# Designing a minibinder for a Rhodomicrobium DUF2141 protein

The target is a DUF2141 domain-containing protein from Rhodomicrobium.

Target sequence: MSVRILPAAAAAFLGCGLASAAAAADLTIAIDGLRSDKGEVKLCVFSAETSNKAAFPDCVTGRPVKQGSAVIRGGKVVVTYSSLKPGVYAVASIHDENGDGKLGTNLVGIPTEGIGVSNNPTLFGKPDFAKSAFEIAGNTRIAITAKYFF

Starting binder sequence: MNKELLDKKLDEYAEKAKKENYGFFGDPGHLYLVAVNALLDPELGFSKLETEEEFREVLRYIFKHFLNYSDEEIEEIVSAFSFEDFREFVKQ

Folding the sequences together gives this model.
Amino acid sequence: MSVRILPAAAAAFLGCGLASAAAAADLTIAIDGLRSDKGEVKLCVFSAETSNKAAFPDCVTGRPVKQGSAVIRGGKVVVTYSSLKPGVYAVASIHDENGDGKLGTNLVGIPTEGIGVSNNPTLFGKPDFAKSAFEIAGNTRIAITAKYFF
Amino acid sequence: MNKELLDKKLDEYAEKAKKENYGFFGDPGHLYLVAVNALLDPELGFSKLETEEEFREVLRYIFKHFLNYSDEEIEEIVSAFSFEDFREFVKQ
């Protein structure tokens, strides 16, 4: 008594939901509305996952995932950072006109140099991380308009 | 405006600022943030301000509470605040 089982290659459809490795993404930050090409722009990128959100927008204590400076040309800056994981981010920037690496303020602490924050929220006091937050899912470009108090 | 309550709140916010570094990119903005905190304090009721002149009057009072500056110097400080930005901010 011989039972032959056919070797039909049933294409077992294993819907292997391949967990996509999150691809590294580029973030391009464009800043306009800078009142002069004097000095440079200092900026930093906060990650909602790994940065200290409560310190936003303080790049010194905030543990940003990217930071640096950029040359101003015609009242504009463009900077690209690579190797960002998909996730939620916020950007803070200053127009460091005198080149000391700090936001200039008057004696009562009102900014005397420009600031720029992702999503361009209405600024009244300290910028809010949640209102500044945007998502990176792939290569992302954001536009910031510099604000001056004086 | 309840000036007695405002004076008390201003002194409280100023004491908190001395104990913490409040800043933007590392340096504290002490009196600036004290003024903002007072303007946004719901117990003080400044969200009801209807005119830029009322807004500027409140700011003059706040900064004169801390500063022995000339009227001209106080106006320069006050001019940095936007009533339109304040109104837009409190709407959110």

Nothing here was tested in the lab: all structures and effects on binding are model predictions.

## Design 1: Leu33Gln, Gln92Glu

How do these swaps, in helix 2 and at the C-terminus, change the starting binder?

Result: They are expected to help. Binder Leu33 rested against target Gly125, whereas Gln33 hydrogen-bonds to the backbone of target Lys126. Glu92 adds a negative charge, turning a hydrogen bond with target Lys131 into a salt bridge. Either gain could be responsible. This design becomes the template, the best so far, on which new swaps are made and judged.

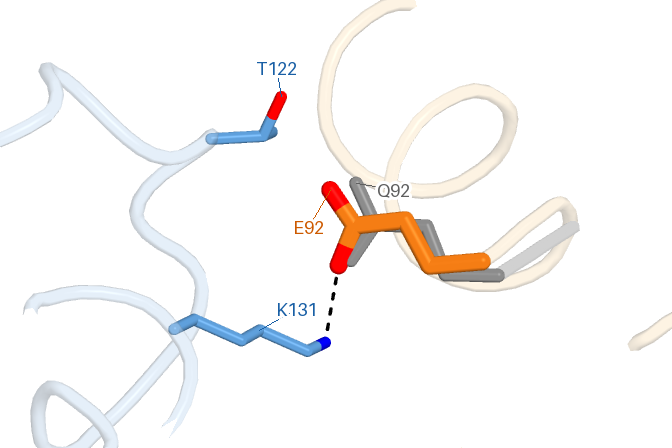
Gln92Glu beside target Thr122 and Lys131, with the old side chain gray, the new one orange and target residues blue. These views use one predicted model apiece and draw its polar contacts as dashes; the text counts only contacts that most of the models share.

## Design 2: Tyr32Gln, Ala80Phe

What follows from removing a ring in helix 2 and adding one in helix 4?

Result: The design is expected to be a much weaker binder. Gln32 keeps the backbone hydrogen bond to target Val108, but loses the tyrosine's contacts with target Pro111 and Gly125, including a hydrogen bond. Phe80 meets the same target residues as alanine, Ile110 and Phe150. Both the lost ring and the added bulk may contribute.

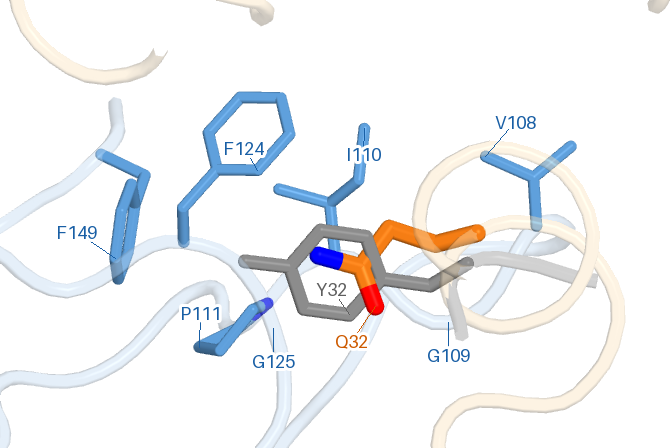
Tyr32Gln with target Val108 to Pro111, Phe124 and Gly125.

## Design 3: Ala80Gly, Val90Leu

How does the binder fare with less side chain in helix 4 and more in helix 5?

Result: The pair is predicted to be beneficial and joins the template. Gly80 only grazes target Ile110, Phe149 and Phe150, and neither residue at binder position 90 has a lasting target contact. The contacts do not explain the gain.

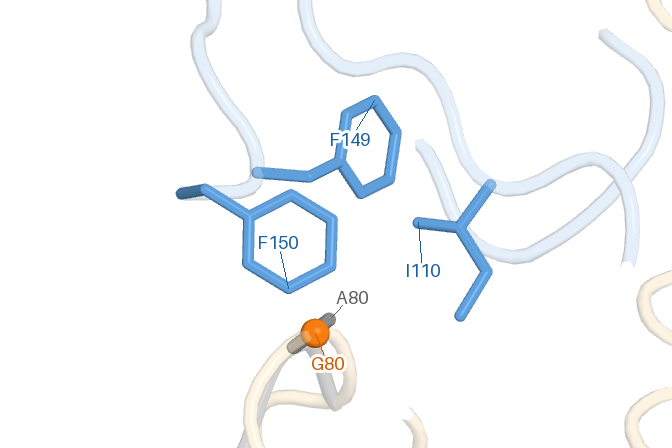
Ala80Gly near target Ile110, Phe149 and Phe150.

## Design 4: Asn21Leu, Gly23Leu, Glu88Asp, Glu92Asp

What do two loop leucines and two shorter acids do?

Result: Together they are predicted to be neutral, so the template stays. Leu21 loses hydrogen bonds to target Asp58 and Thr61, and Leu23 finds no partner. Asp88 draws back from target Thr122, while Asp92 keeps a hydrogen bond to it but loses the Lys131 salt bridge. These peripheral contacts seem individually dispensable.

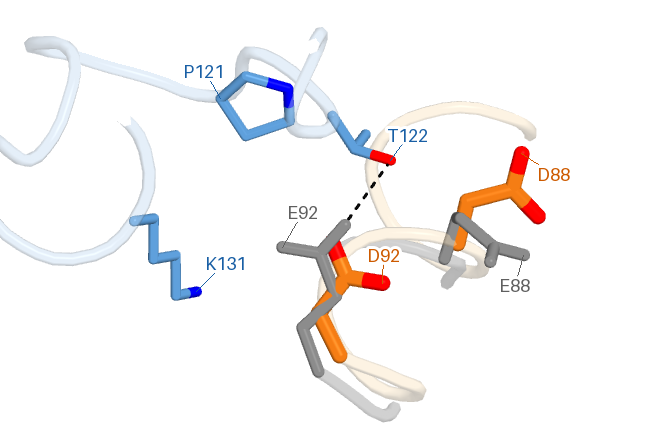
Glu92Asp and Glu88Asp near target Pro121, Thr122 and Lys131.

## Design 5: Phe25Trp, Tyr32Leu, Ser79Leu, Phe89Leu

What is the effect of one tryptophan and three leucines?

Result: They are expected to hurt badly. Trp25 reaches more of the target, including Leu43 and Ile94. Leu79 still only brushes target Phe149 and Phe150, and Leu89 retains target Thr122 and Phe124. Leu32 cannot make the tyrosine's hydrogen bond to the target Gly125 backbone, a loss shared with design 2 and thus a plausible cause.

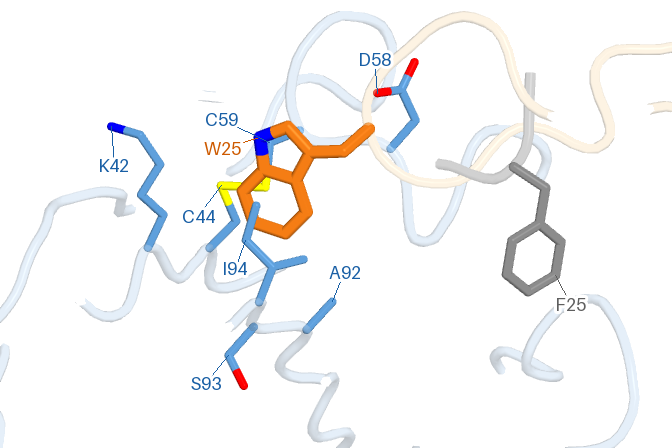
Phe25Trp near target Cys59, Ala92, Ser93 and Ile94, with the old binder laid onto the new pose.

## Design 6: Tyr22Lys, Gln33Asn, Phe55Tyr, Asp85Ser

How do these swaps, scattered over a loop and three helices, compare with the template?

Result: A weaker binder is expected. The shorter Asn33 loses the hydrogen bond to target Lys126, and Lys22 makes no lasting contact. Ser85 gives up a salt bridge with target Lys147. Both Tyr55 and the binder's unchanged Phe81 loosen their hold on target Phe124. No single loss can be blamed.

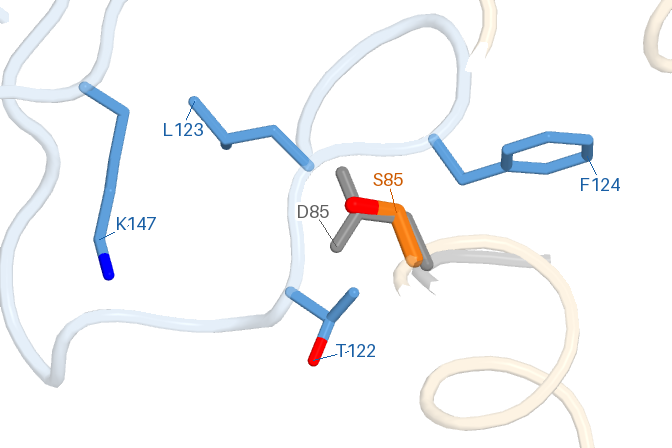
Asp85Ser with target Thr122, Leu123, Phe124 and Lys147.

## Design 7: Gly23Asn, Gln33Tyr

What happens with an amide in the loop and a ring in helix 2?

Result: The combination is predicted to be deleterious. Asn23 gains a hydrogen bond to target Asp58. Tyr33 lies against target Gly125 and Lys126 but lacks glutamine's bond to the backbone, suggesting that this spot rewards a well-placed polar group more than bulk.

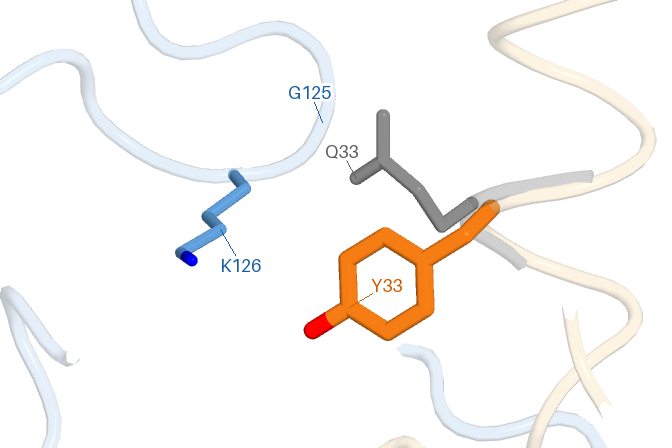
Gln33Tyr beside target Gly125 and Lys126.

## Design 8: Leu31Asp, Phe63Tyr

How does added polarity in helices 2 and 3 affect the design?

Result: It is expected to hurt severely. Both binder positions face target Val108. Tyr63 maintains that contact, but Asp31 nearly loses it. Aspartate is the likelier culprit, since a charge is costly to bury against a nonpolar side chain.

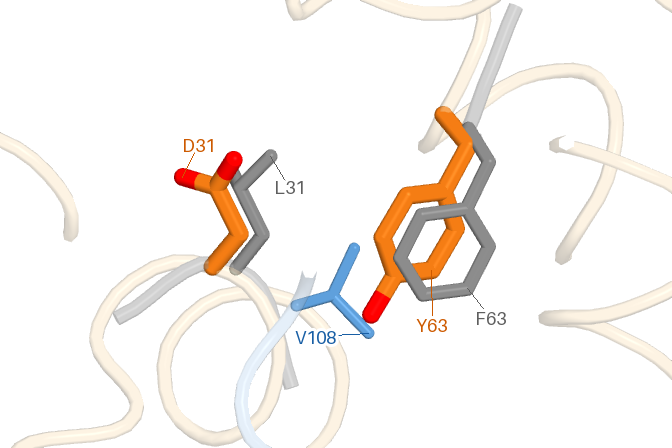
Phe63Tyr and Leu31Asp around target Val108.

## Design 9: Phe25Lys, Tyr69Trp, Asp85Thr, Glu92Asp

What comes of changing two loop aromatics and two acids?

Result: The net effect is predicted to be neutral, and the template is kept. Lys25 loses contact with target Leu103, while the larger Trp69 covers target Val108 as well as Leu107. The salt bridges to target Lys147 and Lys131 both disappear. Neither seems essential, though gains may be masking losses.

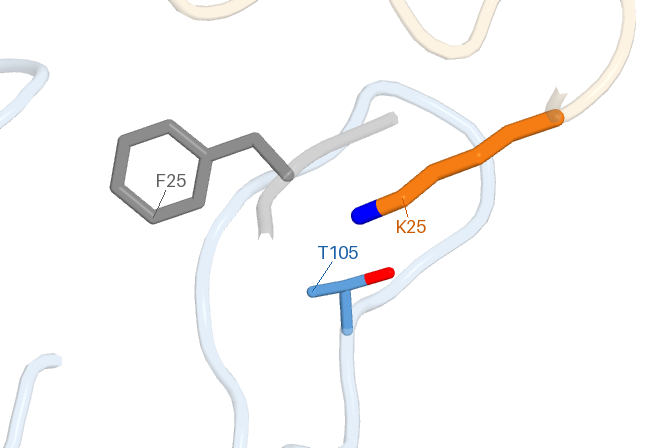
Phe25Lys near target Thr105, with the old binder laid onto the new pose.

## Design 10: Gln33Asn, Tyr69Lys, Gly80Ala, Glu92Gln

How does the binder respond when positions 80 and 92 revert alongside two other swaps?

Result: It is expected to be a weaker binder. Asn33 again misses the target Lys126 backbone, and Lys69 largely loses target Leu107. Ala80 regains target Ile110 and Phe150, while Gln92 hydrogen-bonds to target Thr122 and Lys131 without the salt bridge. Any of the four could contribute.

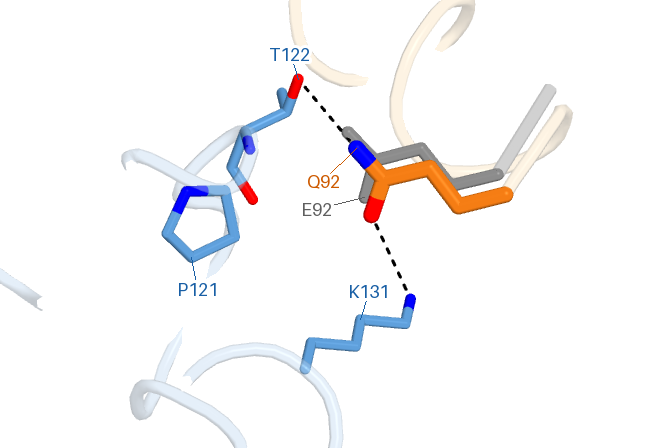
Glu92Gln with target Pro121, Thr122 and Lys131.

## Design 11: Asn21Tyr, Glu88Ser

What do a larger loop residue and a smaller helix 5 residue change?

Result: Little, as the pair is predicted to be neutral and is not kept. Tyr21 trades hydrogen bonds with target Asp58 and Thr61 for a glancing contact with Lys126, and Ser88 scarcely reaches target Thr122. As in design 4, both positions appear tolerant.

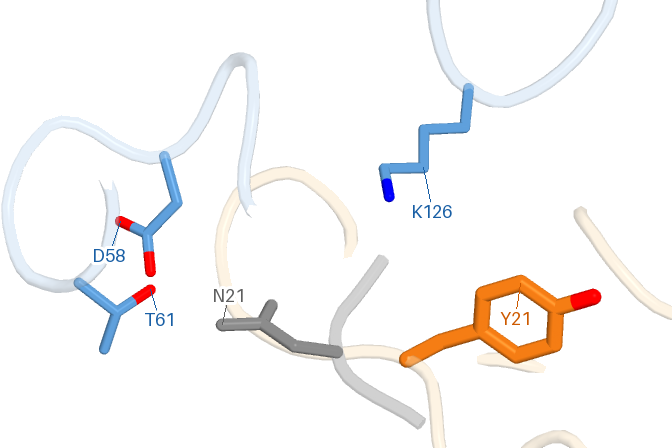
Asn21Tyr with target Asp58, Thr61 and Lys126.

## Design 12: Glu76Leu, Ile77Leu, Glu88Tyr, Glu92His

What if three glutamates and an isoleucine are replaced?

Result: These swaps are expected to hurt. Leu76 stays marginal to target Phe150, Leu77 keeps target Val108, and Tyr88 keeps target Thr122. The clearest change is at His92, which loses the Thr122 hydrogen bonds and the salt bridge, holding target Lys131 only through its own backbone. The binder's Phe89 also slips off Thr122, so that edge may be weakened.

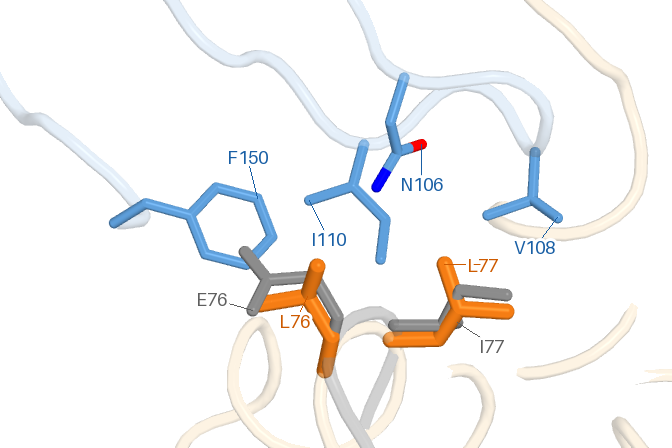
Ile77Leu and Glu76Leu near target Asn106, Val108, Ile110 and Phe150.

## Design 13: Gly80Tyr, Phe86Gly

How does adding a ring to helix 4 and removing one from helix 5 play out?

Result: It is predicted to be strongly deleterious. Tyr80 contacts target Ile110 and Phe150, as phenylalanine did in design 2. Gly86 withdraws a ring from target Phe124, probably leaving a gap, and glycine may also destabilize the helix. The two effects cannot be separated.

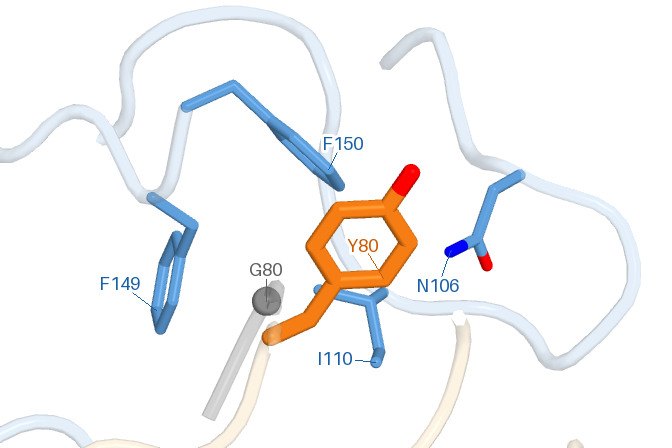
Gly80Tyr with target Asn106, Ile110, Phe149 and Phe150.

## Design 14: Leu31Met, Phe55Asp

What do a methionine in helix 2 and an aspartate in helix 3 bring?

Result: A far weaker binder is expected. In the template, Leu31 contacts target Val108 and Phe55 contacts target Phe124. The variant cannot be placed reliably on the target, so its contacts are unknown. Chemistry points to Asp55, which puts a charge in a hydrophobic cluster.

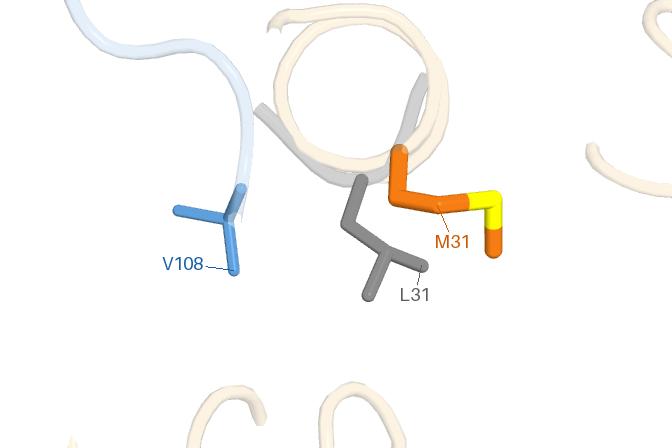
Leu31Met near target Val108, with the variant laid onto the earlier design's pose.

## Design 15: Pro28Asn, Leu31Met, Phe63Tyr, Phe86His

How do two previously tried swaps behave with two new ones?

Result: The design is expected to be a stronger binder and becomes the template. Pro28 had no lasting contact, but Asn28 hydrogen-bonds to the target Leu107 backbone and touches Val108. Met31 and Tyr63 retain target Val108, and His86 keeps a ring against target Phe124. The binder's Phe25 also gains a backbone hydrogen bond to target Thr105.

Asn28 is a plausible contributor, though it is not tested alone. Met31 and Tyr63 are tolerated here, which strengthens the case against the aspartates in designs 8 and 14.

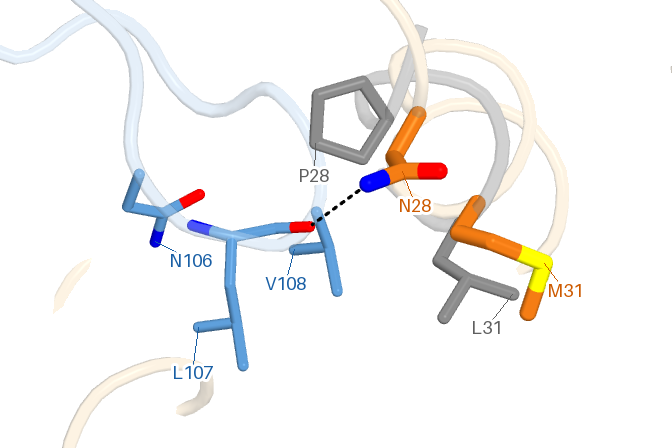
Pro28Asn and Leu31Met beside target Asn106, Leu107 and Val108.

## Design 16: Tyr22Ala, Glu92Phe

What follows when one loop loses a ring and the C-terminus gains one?

Result: The swaps are predicted to be deleterious. Ala22 loses the tyrosine's contact with target Lys126. Phe92 has no polar side chain to bond with target Thr122 or Lys131. The binder's Phe24 also loses target Ile94 and Ile115, so the cost may be spread across the interface.

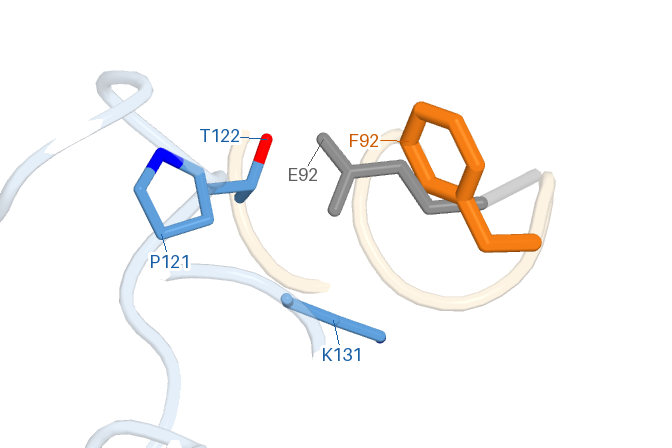
Glu92Phe near target Pro121, Thr122 and Lys131.

## Design 17: Glu76Trp, Phe81Ile

What happens with a tryptophan in helix 4 and an isoleucine just after it?

Result: The change is predicted to be neutral, leaving the template in place. Trp76, like glutamate, only skims target Phe150. Ile81 preserves the contacts with target Ile110 and Phe124, suggesting that a nonpolar side chain suffices there without a ring.

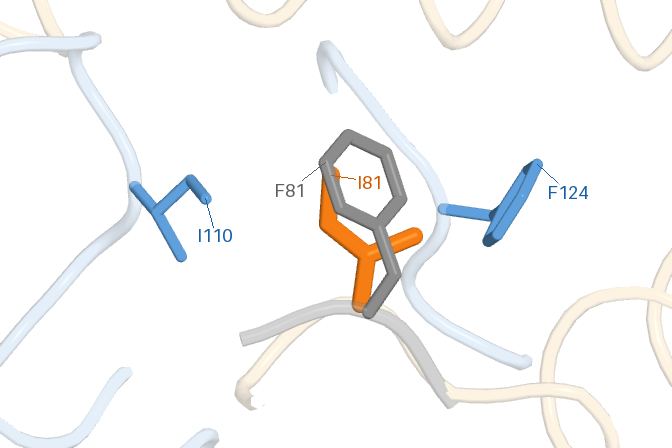
Phe81Ile against target Ile110 and Phe124.

## Design 18: Phe24Leu, Tyr63Phe, Glu73Pro, Glu76Asp

How do these swaps in a loop and helices 3 and 4 compare with the template?

Result: They are expected to hurt. The smaller Leu24 retains target Pro57 and Leu103 but loses Asp58, Ile94 and Ile115. Pro73 loses target Leu107, as does the binder's neighboring Ile77. Phe63 keeps target Val108, and Asp76 remains peripheral. An underfilled pocket and a proline-disturbed helix are both possible causes.

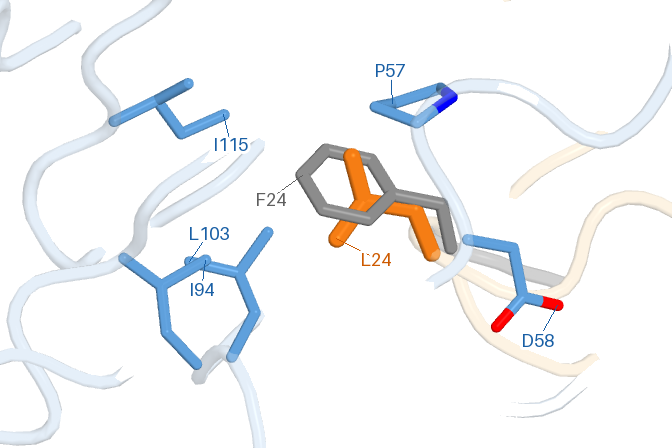
Phe24Leu among target Pro57, Asp58, Ile94, Leu103 and Ile115.

## The best design

Design 15 is the best overall and is expected to be a much stronger binder than the start, with a confidently modelled interface. It carries Pro28Asn, Leu31Met, Gln33 and Glu92 from design 1, Gly80 and Leu90 from design 3, Phe63Tyr and Phe86His.

Final sequence: MNKELLDKKLDEYAEKAKKENYGFFGDNGHMYQVAVNALLDPELGFSKLETEEEFREVLRYIYKHFLNYSDEEIEEIVSGFSFEDHREFLKE

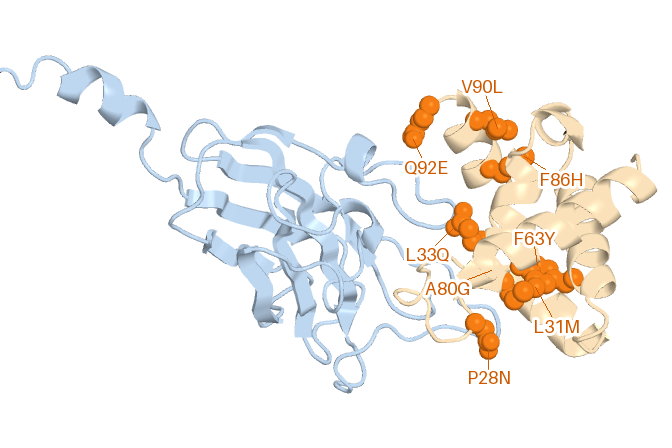
The final complex, with the target pale blue, the binder pale orange and side chains that differ from the start as orange spheres.

## What this target wants from a binder

The predictions favor hydrophobic cover over two target patches. Leu107 and Val108 are covered by binder Met31, Tyr63, Tyr69 and Ile77. Target Phe124 is surrounded by binder Val36, Leu39, Leu40, Phe55, Phe81, His86 and Phe89. Nearby, binder Phe24 fills the pocket formed by target Pro57, Ile94, Leu103 and Ile115.

They also favor side chains that hydrogen-bond to the target's loop backbone: binder Asn28 to Leu107, Tyr32 to Gly125 and Gln33 to Lys126. Binder position 92 does best with an acid near target Thr122 and Lys131, and position 80 with glycine, while 21, 76 and 88 appear permissive.

The swaps to avoid, according to the predictions, are aspartate at binder position 31 or 55, loss of Tyr32, a shorter or aromatic residue at 33, a large ring at 80 and glycine at 86. Every design changes several residues at once, so each of these preferences remains an inference.